Target, a ligand-binding SRPBCC domain-containing protein from Hymenobacteraceae: MQLHLKTAVAQDYLQVFHAFDERLFRQLAPSYPRLKLLRFDGSEPGDVVEVELQTGLKSFRWTSLITDRSITGAEAYFIDQGQELPPPLKVWHHKHLVSRHGSGAIIHDIITYSTGFILLDWFLYPLMLAAFGMRGPVYRKVFGKV

Starting antibody Fv, with heavy (HC) and light (LC) chain variable domains: VH: QVQLVQSGAEVKKPGSSVKVSCKASGGSFSHDRVSWVRQAPGQGLEWMGWILPFSGYTNYAQKFQGRVIITADESSNTAYMELNSLKSEDTAVYYCAKALPPKNSGTYRGNRKILAIWGQGTMVTVSS VL: DIVLTQTPLSLPVSLGDQASISCRSSQSLIDDGGNHRLHWYLQKPGQSPKLLIYKVSNRASGVPDRFSGSGSGTDFTLKISRVEAEDLGVYFCSQDYYRQGLTFGAGTKLELK

Modelled complex:
């Protein structure tokens, strides 16, 4: 199952991409479930990001590995892949892409997820869209509205 | 403090393979890269590749792509470097090395590729 | 690949001298976080390399303050304010910039006159 969310911002794509750090990660965290950041190495290949999802009754580990990173004259991206995922997720692939757009940029959140069951993947789709759609206002606040 | 202990010296014939081990002692690899670096006699240091033991994710130097296989066994806290199709120019000391784990998320950011802990080295001699 | 050029390749000194070793990179080593990805190692005879300085100027644990690093962009320098016998050996600069993997300079042998 794939999500592709786009957010236009006023800052240049390289400035935006270089601001993808621990501070931005904390600002993007949803209000629920609460994220406790356990480890943030960075966004270079081989870097690890670990969080604990706190749902109130149970906590779940989410461990991601950065597997790819690229910067070109038109776009920049890094890819995280899930290593430990909260049930029912089995696959997580998140491409963080920032593309040049005039004097500003477009931030792309390209997410591929799977539970191993296509009906459950479809059931989760609105929840995933809502959860990651909340990044748009944060990006505009940090990097400026177009 | 984690120490890296390597397997003993080996003498090999051209065309054969060698597999060097690197065991973490006094702790674990954690989720850190383990790098392999070699040094031919009287020469400089040459990075071969690294592995993340917990995931099996590897990165190889282009020079060694296709000849080197880096693996890890997380249950035994051991990483391995296998070099195939040995030639006399592969005669070198082979080192494993890793970063120190950070104490918290804001410490040593970007330090995870810096080689702070080194094994004692393993001499591999390739001669006919 | 990023090439690191060290000069001099051999540096004869007397104990108590000041020593200076240069490392020049074929391209800038500044990452997206503003860190210069250049490090210094010392290899004493018969020993494994040891980390001295990371990210240009940060001394590793247990490294005396007579060692200092400086530089930016492509030009970097390691200085030893007063050479002691334990400082003799081969000094390597190293980079870990981007996905290119790690590279090392050819080394500078610090030896007695």
């Amino acid at each position: 199952m794939q999500l592709h969310l786009k957010t236009a911002v006023a800052q240049d794509y390289l400035q935006v991409f270089h601001a993808f750090d621990e501070r931005l990660f904390r600002q993007l965290a949803p209000s629920y479930p609460r994220l406790k950041l356990l480890r943030f190495d960075g966004s270079e290949p081989g870097d690890v990001v670990e969080v604990e999802l706190q749902t109130g009754l149970k906590s779940f580990r989410w461990t991601s590995l950065i597997t790819d990173r690229s910067i070109t004259g038109a776009e920049a991206y890094f890819i995280d892949q899930g290593q430990e995922l909260p049930p029912p997720l089995k696959v997580w692939h998140h491409k963080h892409l920032v593309s040049r757009h005039g004097s500003g940029a477009i931030i792309h959140d390209i997410i591929t997820y799977s539970t191993g069951f296509i009906l459950l993947d479809w059931f989760l789709y609105p929840l995933m869209l809502a959860a990651f759609g909340m990044r748009g206002p944060v990006y505009r606040k940090v990097f400026g509205k177009v | 403090q984690v120490q890296l202990v390597q397997s003993g010296a080996e003498v090999k014939k051209p065309g054969s393979s060698v597999k060097v081990s690197c065991k973490a002692s006094g702790g674990s690899f954690s989720h850190d890269r383990v790098s392999w670096v070699r040094q031919a006699p009287g020469q400089g240091l040459e990075w071969m590749g690294w592995i993340l033991p917990f995931s099996g994710y590897t990165n190889y130097a282009q020079k060694f792509q296709g000849r080197v296989i880096i693996t890890a066994d997380e249950s035994s806290n051991t990483a391995y470097m296998e070099l195939n199709s040995l030639k006399s120019e592969d005669t070198a000391v082979y080192y494993c090395a890793k970063a120190l784990p950070p104490k918290n998320s804001g410490t040593y950011r970007g330090n995870r590729k810096i080689l702070a802990i080194w094994g004692q080295g393993t001499m591999v001699t390739v001669s006919s | 690949d990023i090439v690191l050029t060290q000069t001099p390749l051999s540096l004869p000194v007397s104990l108590g001298d000041q020593a200076s070793i240069s490392c020049r990179s074929s391209q800038s080593l500044i990452d997206d976080g503003g860190n210069h990805r250049l490090h210094w190692y010392l290899q004493k005879p018969g020993q494994s390399p040891k980390l001295l300085i990371y990210k240009v100027s940060n001394r590793a644990s247990g490294v005396p303050d007579r060692f200092s690093g400086s530089g930016s962009g492509t030009d970097f320098t390691l200085k030893i304010s007063r050479v002691e016998a334990e400082d003799l050996g081969v000094y390597f600069c190293s980079q870990d910039y981007y996905r290119q993997g790690l590279t090392f300079g050819a080394g500078t042998k610090l030896e007695l006159k």

The site lay mainly on the target's strands and an adjoining loop. Pro45, Gly46, Val48, Leu65 and Thr67 offered surface for packing, among charged residues that included Arg39, Asp41, Glu44, Asp47, Glu50, Arg69 and Glu84. Binder residues are marked HC or LC and numbered sequentially along each chain; unmarked residues belong to the target. All structures and binding effects described here were computed, and none was measured.

The first step, HC H31K with LC R99G, had a strongly favorable predicted effect on binding. In CDR-H1, HC His31 had hydrogen-bonded to Glu50 and, through its backbone, to Arg39. Lysine kept the backbone bond and formed salt bridges with Glu50 and Glu84, despite lying near Arg61. In CDR-L3, glycine gave up the packing of LC Arg99 on Pro45 and its salt bridge with Asp68. A flexible cation between acidic residues plausibly explained the gain, although the replacements were not tested separately. Both were carried forward.

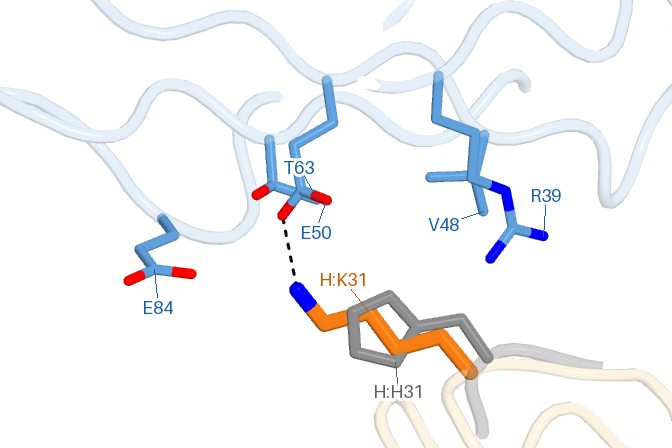
HC H31K is shown with Arg39, Glu50 and Glu84, with the old side chain in gray, the new one in orange and target residues in blue. Each close-up shows one of several predicted models, with close polar atoms joined by dashes; the text goes by what most predictions agree on, which may be fewer bonds.

The binder bearing HC D32L/L52M was predicted to engage the target much less tightly than the best design so far. Position HC 32 only grazed Arg39 with either side chain, while HC Met52 in CDR-H2 lay against Leu65 instead of Gly46, and the binder shifted on the target. The longer methionine may have fitted poorly, or the lost negative charge near Arg39 may have mattered. Neither replacement was kept.

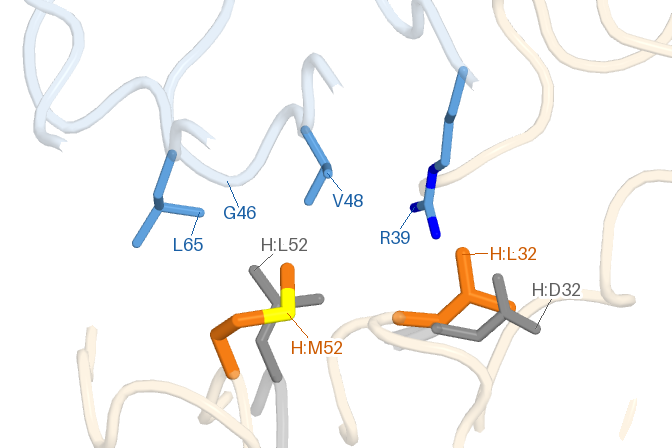
HC D32L/L52M is shown with Arg39, Gly46, Val48 and Leu65.

For HC Y57F/T107E, the prediction was better binding. Removing the hydroxyl of HC Tyr57 cost a hydrogen bond to the Thr67 backbone, but phenylalanine still covered Gly46, Leu65 and Thr67 and also reached Pro45, as did HC Trp50. In CDR-H3, HC Thr107 had only brushed the target, and glutamate made no lasting contact. The Glu84 salt bridge of HC Lys31 lapsed in this model. Better nonpolar packing may have contributed, but credit could not be divided between the replacements, and both were retained.

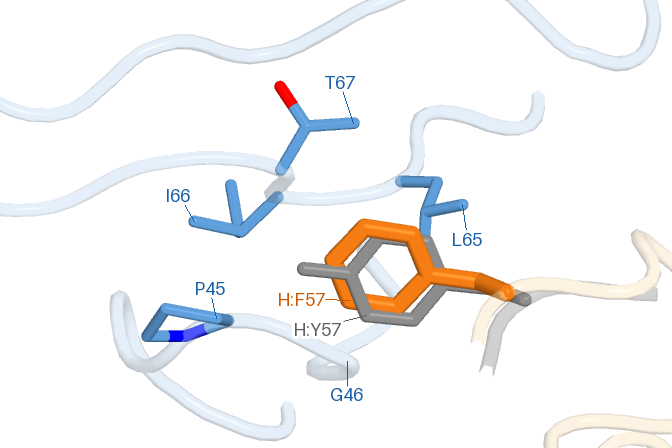
HC Y57F is shown with Pro45, Gly46, Leu65 and Thr67.

The next step, HC R33K/R109L, was expected to weaken binding. HC Arg33 had rested on Gly46, with a hydrogen bond to the Pro45 backbone and a salt bridge to Asp47. Lysine stayed on Gly46 and bonded to its backbone instead, but lost the bridge. HC Leu109 packed on Phe40, where arginine had made only glancing contact, and the salt bridge between HC Asp32 and Arg39 disappeared. The cause could not be assigned to either replacement, and the pair was dropped.

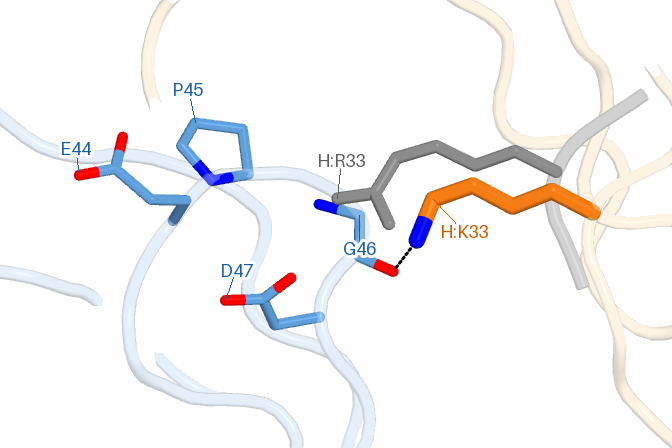
HC R33K is shown with Glu44, Pro45, Gly46 and Asp47.

Set against the best design so far, the HC F54L variant was a much weaker binder in the model. HC Phe54 had spanned Val48 and Gln83, whereas leucine reached only Gln83. Nearby, HC Trp50 lost contact with Gly46 and HC Phe57 with Leu65. This single replacement, which was discarded, suggested that hydrophobicity alone was insufficient: the broad ring probably helped to seat the whole of CDR-H2.

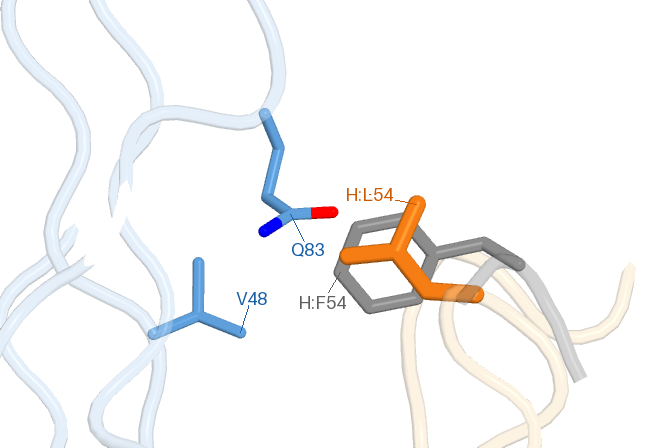
HC F54L is shown with Val48 and Gln83.

The predicted effect of HC F57W/K113L was strongly unfavorable. Tryptophan kept Pro45, Leu65 and Thr67 but lost Gly46, and leucine removed the salt bridge from HC Lys113 to Glu44 without supplying another contact. An oversized ring, the missing charge pair, or both could have been responsible. New contacts elsewhere, including a restored bridge from HC Lys31 to Glu84, did not compensate, and the variant was set aside.

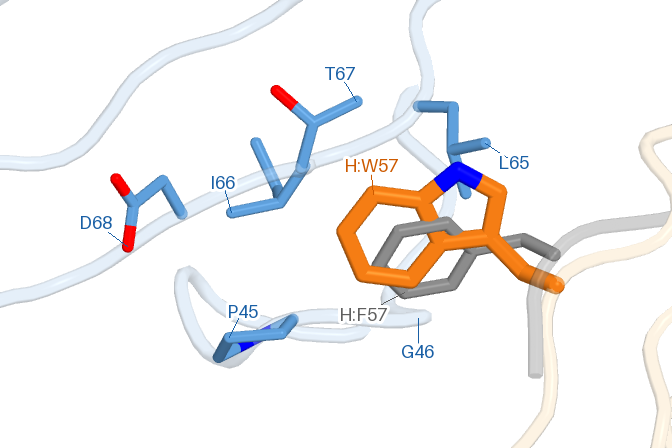
HC F57W is shown with Pro45, Gly46, Leu65 and Thr67.

With HC L52V, the binder was predicted to hold the target more tightly. Leucine had packed on Gly46 in the best design so far; the shorter valine contacted both Gly46 and Leu65, and HC Phe54 gained Thr63. Although HC Ser30 and HC Tyr108 lost their contacts with Arg39, a compact, branched side chain appeared to let the loop settle better against the strands. The replacement was carried forward.

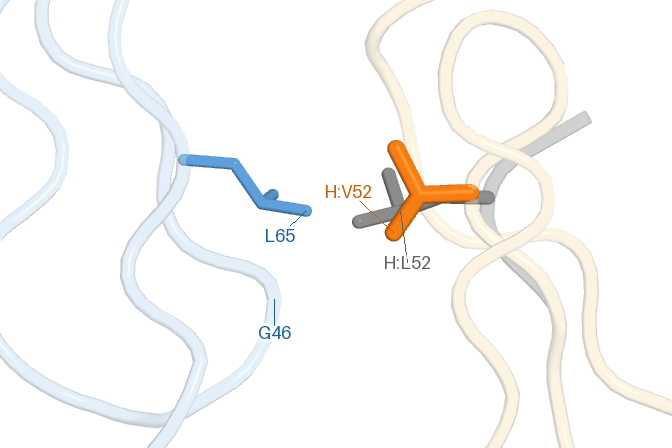
HC L52V is shown with Gly46 and Leu65.

For HC F54Q with LC Y98H, the computed outcome was worse binding. Glutamine exchanged the ring's packing on Val48, Thr63 and Gln83 for a hydrogen bond to Glu84, and HC Lys31 lost its backbone bond to Arg39. LC His98 lay against Glu44 as tyrosine had. Given the earlier leucine result, loss of the HC 54 ring was the likelier cause, though the histidine could not be excluded. Neither was adopted.

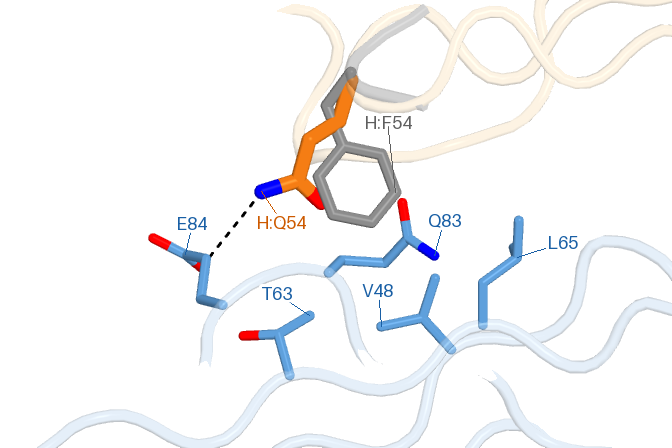
HC F54Q is shown with Val48, Thr63, Gln83 and Glu84.

The LC D32E step left expected binding essentially unchanged. Both acids at this CDR-L1 position packed on His18 and formed a salt bridge with Arg69, so the extra methylene appeared to be accommodated without benefit. Aspartate was retained.

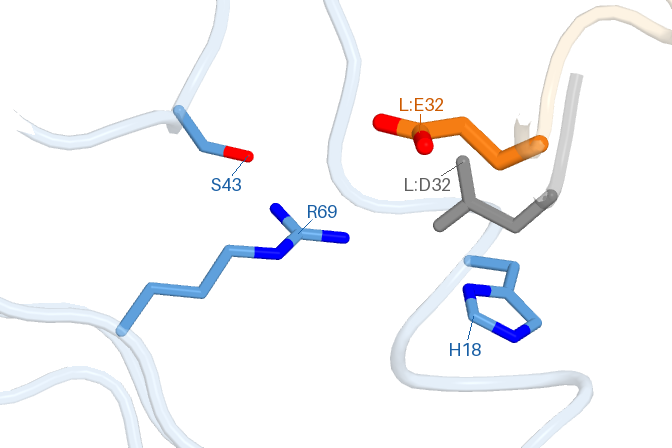
LC D32E is shown with His18 and Arg69.

The HC P101R variant was modelled as a weaker binder than the best design so far. Neither side chain made a steady contact with the target, and the small contact gains elsewhere did not explain the result. Proline may have helped to hold CDR-H3 in shape, and it was left in place.

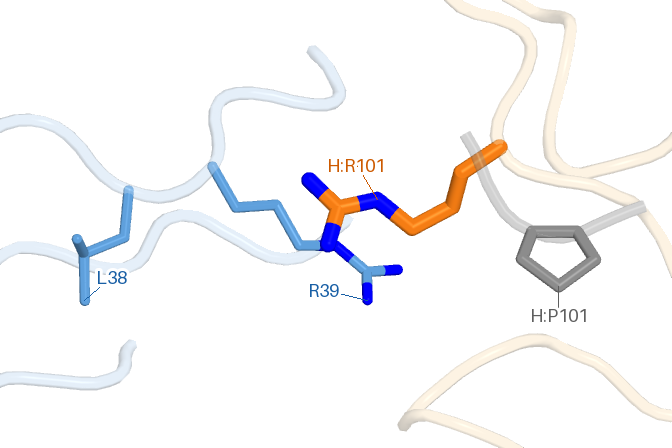
HC P101R is shown with Leu38 and Arg39.

Combined as HC R33K/P101R, two earlier replacements had an unfavorable predicted effect. This time HC Lys33 reproduced the contacts of arginine with Pro45, Gly46 and Asp47, while HC Arg101 came close to the like-charged Arg39. Because HC P101R had been unfavorable alone, the decline could not be attributed to lysine. The pair was not kept.

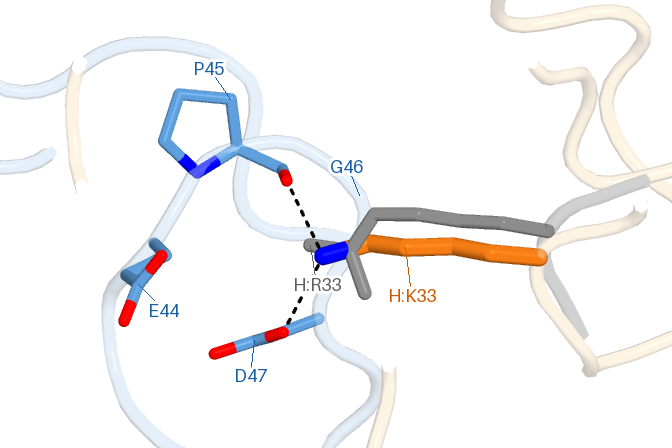
HC R33K is shown with Glu44, Pro45, Gly46 and Asp47.

The binder bearing HC F57L was predicted to engage the target about as tightly as the best design so far. Leucine held on to Leu65 but gave up Pro45, Gly46 and Thr67, while HC Tyr108 regained Arg39. Unlike HC 54, this position apparently did not require a ring, and nonpolar contact with Leu65 may have sufficed. Phenylalanine remained.

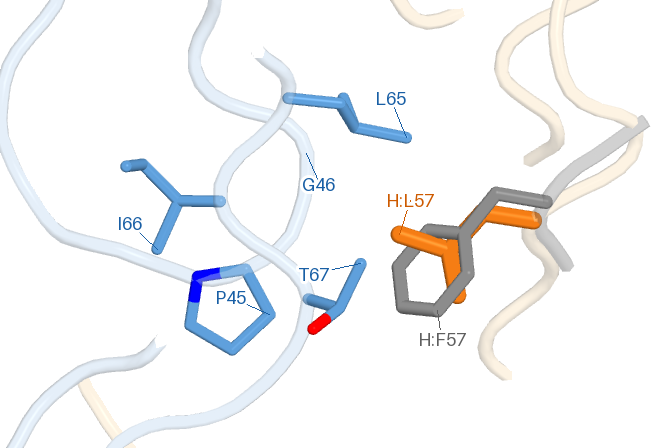
HC F57L is shown with Pro45, Gly46, Leu65 and Thr67.

For HC K31R/S55D, the prediction was much worse binding. Arginine kept the salt bridges with Glu50 and Glu84, stayed near Arg61 and added a hydrogen bond to Thr63, but lost the backbone bond to Arg39. HC Asp55 pressed on Leu65 and Gln83, which serine had scarcely reached. Placing a carboxylate against leucine probably carried a desolvation cost, although the bulkier arginine may also have contributed. Both replacements were rejected.

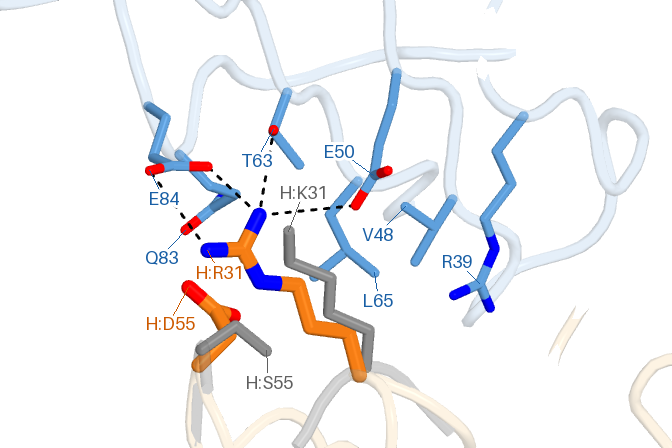
HC K31R/S55D is shown with Arg39, Glu50, Thr63, Leu65, Gln83 and Glu84.

The step HC R33Q with LC L102Y was expected to make little difference to binding. Glutamine only skimmed Pro45 and Gly46, losing the backbone hydrogen bond and the Asp47 salt bridge, and neither residue at LC 102 made steady contact. HC Arg112 and HC Lys113 gained packing on Arg39 and Glu44, respectively, which may have offset the losses. The Asp47 bridge thus seemed dispensable in this setting, but the pair was not adopted.

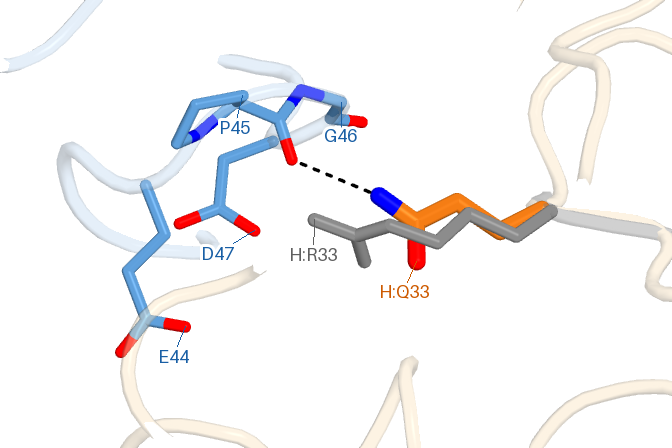
HC R33Q is shown with Glu44, Pro45, Gly46 and Asp47.

The best design overall carried HC H31K/L52V/Y57F/T107E and LC R99G. It had a confidently modelled interface and was predicted to bind far better than the starting Fv.

Final sequence: VH: QVQLVQSGAEVKKPGSSVKVSCKASGGSFSKDRVSWVRQAPGQGLEWMGWIVPFSGFTNYAQKFQGRVIITADESSNTAYMELNSLKSEDTAVYYCAKALPPKNSGEYRGNRKILAIWGQGTMVTVSS VL: DIVLTQTPLSLPVSLGDQASISCRSSQSLIDDGGNHRLHWYLQKPGQSPKLLIYKVSNRASGVPDRFSGSGSGTDFTLKISRVEAEDLGVYFCSQDYYGQGLTFGAGTKLELK

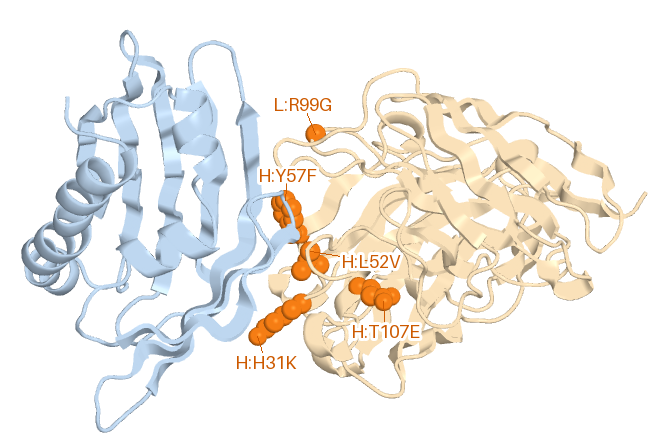
The final complex is shown with the target in pale blue, the binder in pale orange and the side chains that differ from the start as orange spheres.

Overall, the predictions favored close nonpolar packing by CDR-H2, surrounded by complementary charges. The clearest preferences were phenylalanine at HC 54, across Val48, Thr63 and Gln83, and a compact valine at HC 52, against Gly46 and Leu65. At HC 57, phenylalanine or leucine served to cover Leu65. Around this core, the favored design placed lysine at HC 31 by Glu50 and Glu84, lysine at HC 113 by Glu44, and aspartate at HC 32 by Arg39, though none was tested alone. Either acid at LC 32 suited Arg69, and the charge at HC 33 appeared less critical than its contacts implied.

The predictions argued against giving up the HC 54 ring or replacing HC Pro101 with arginine. On the weaker evidence of paired replacements, they also discouraged larger side chains at HC 31, 52 and 57, a carboxylate against Leu65, and leucine in place of the charges at HC 32 and 113.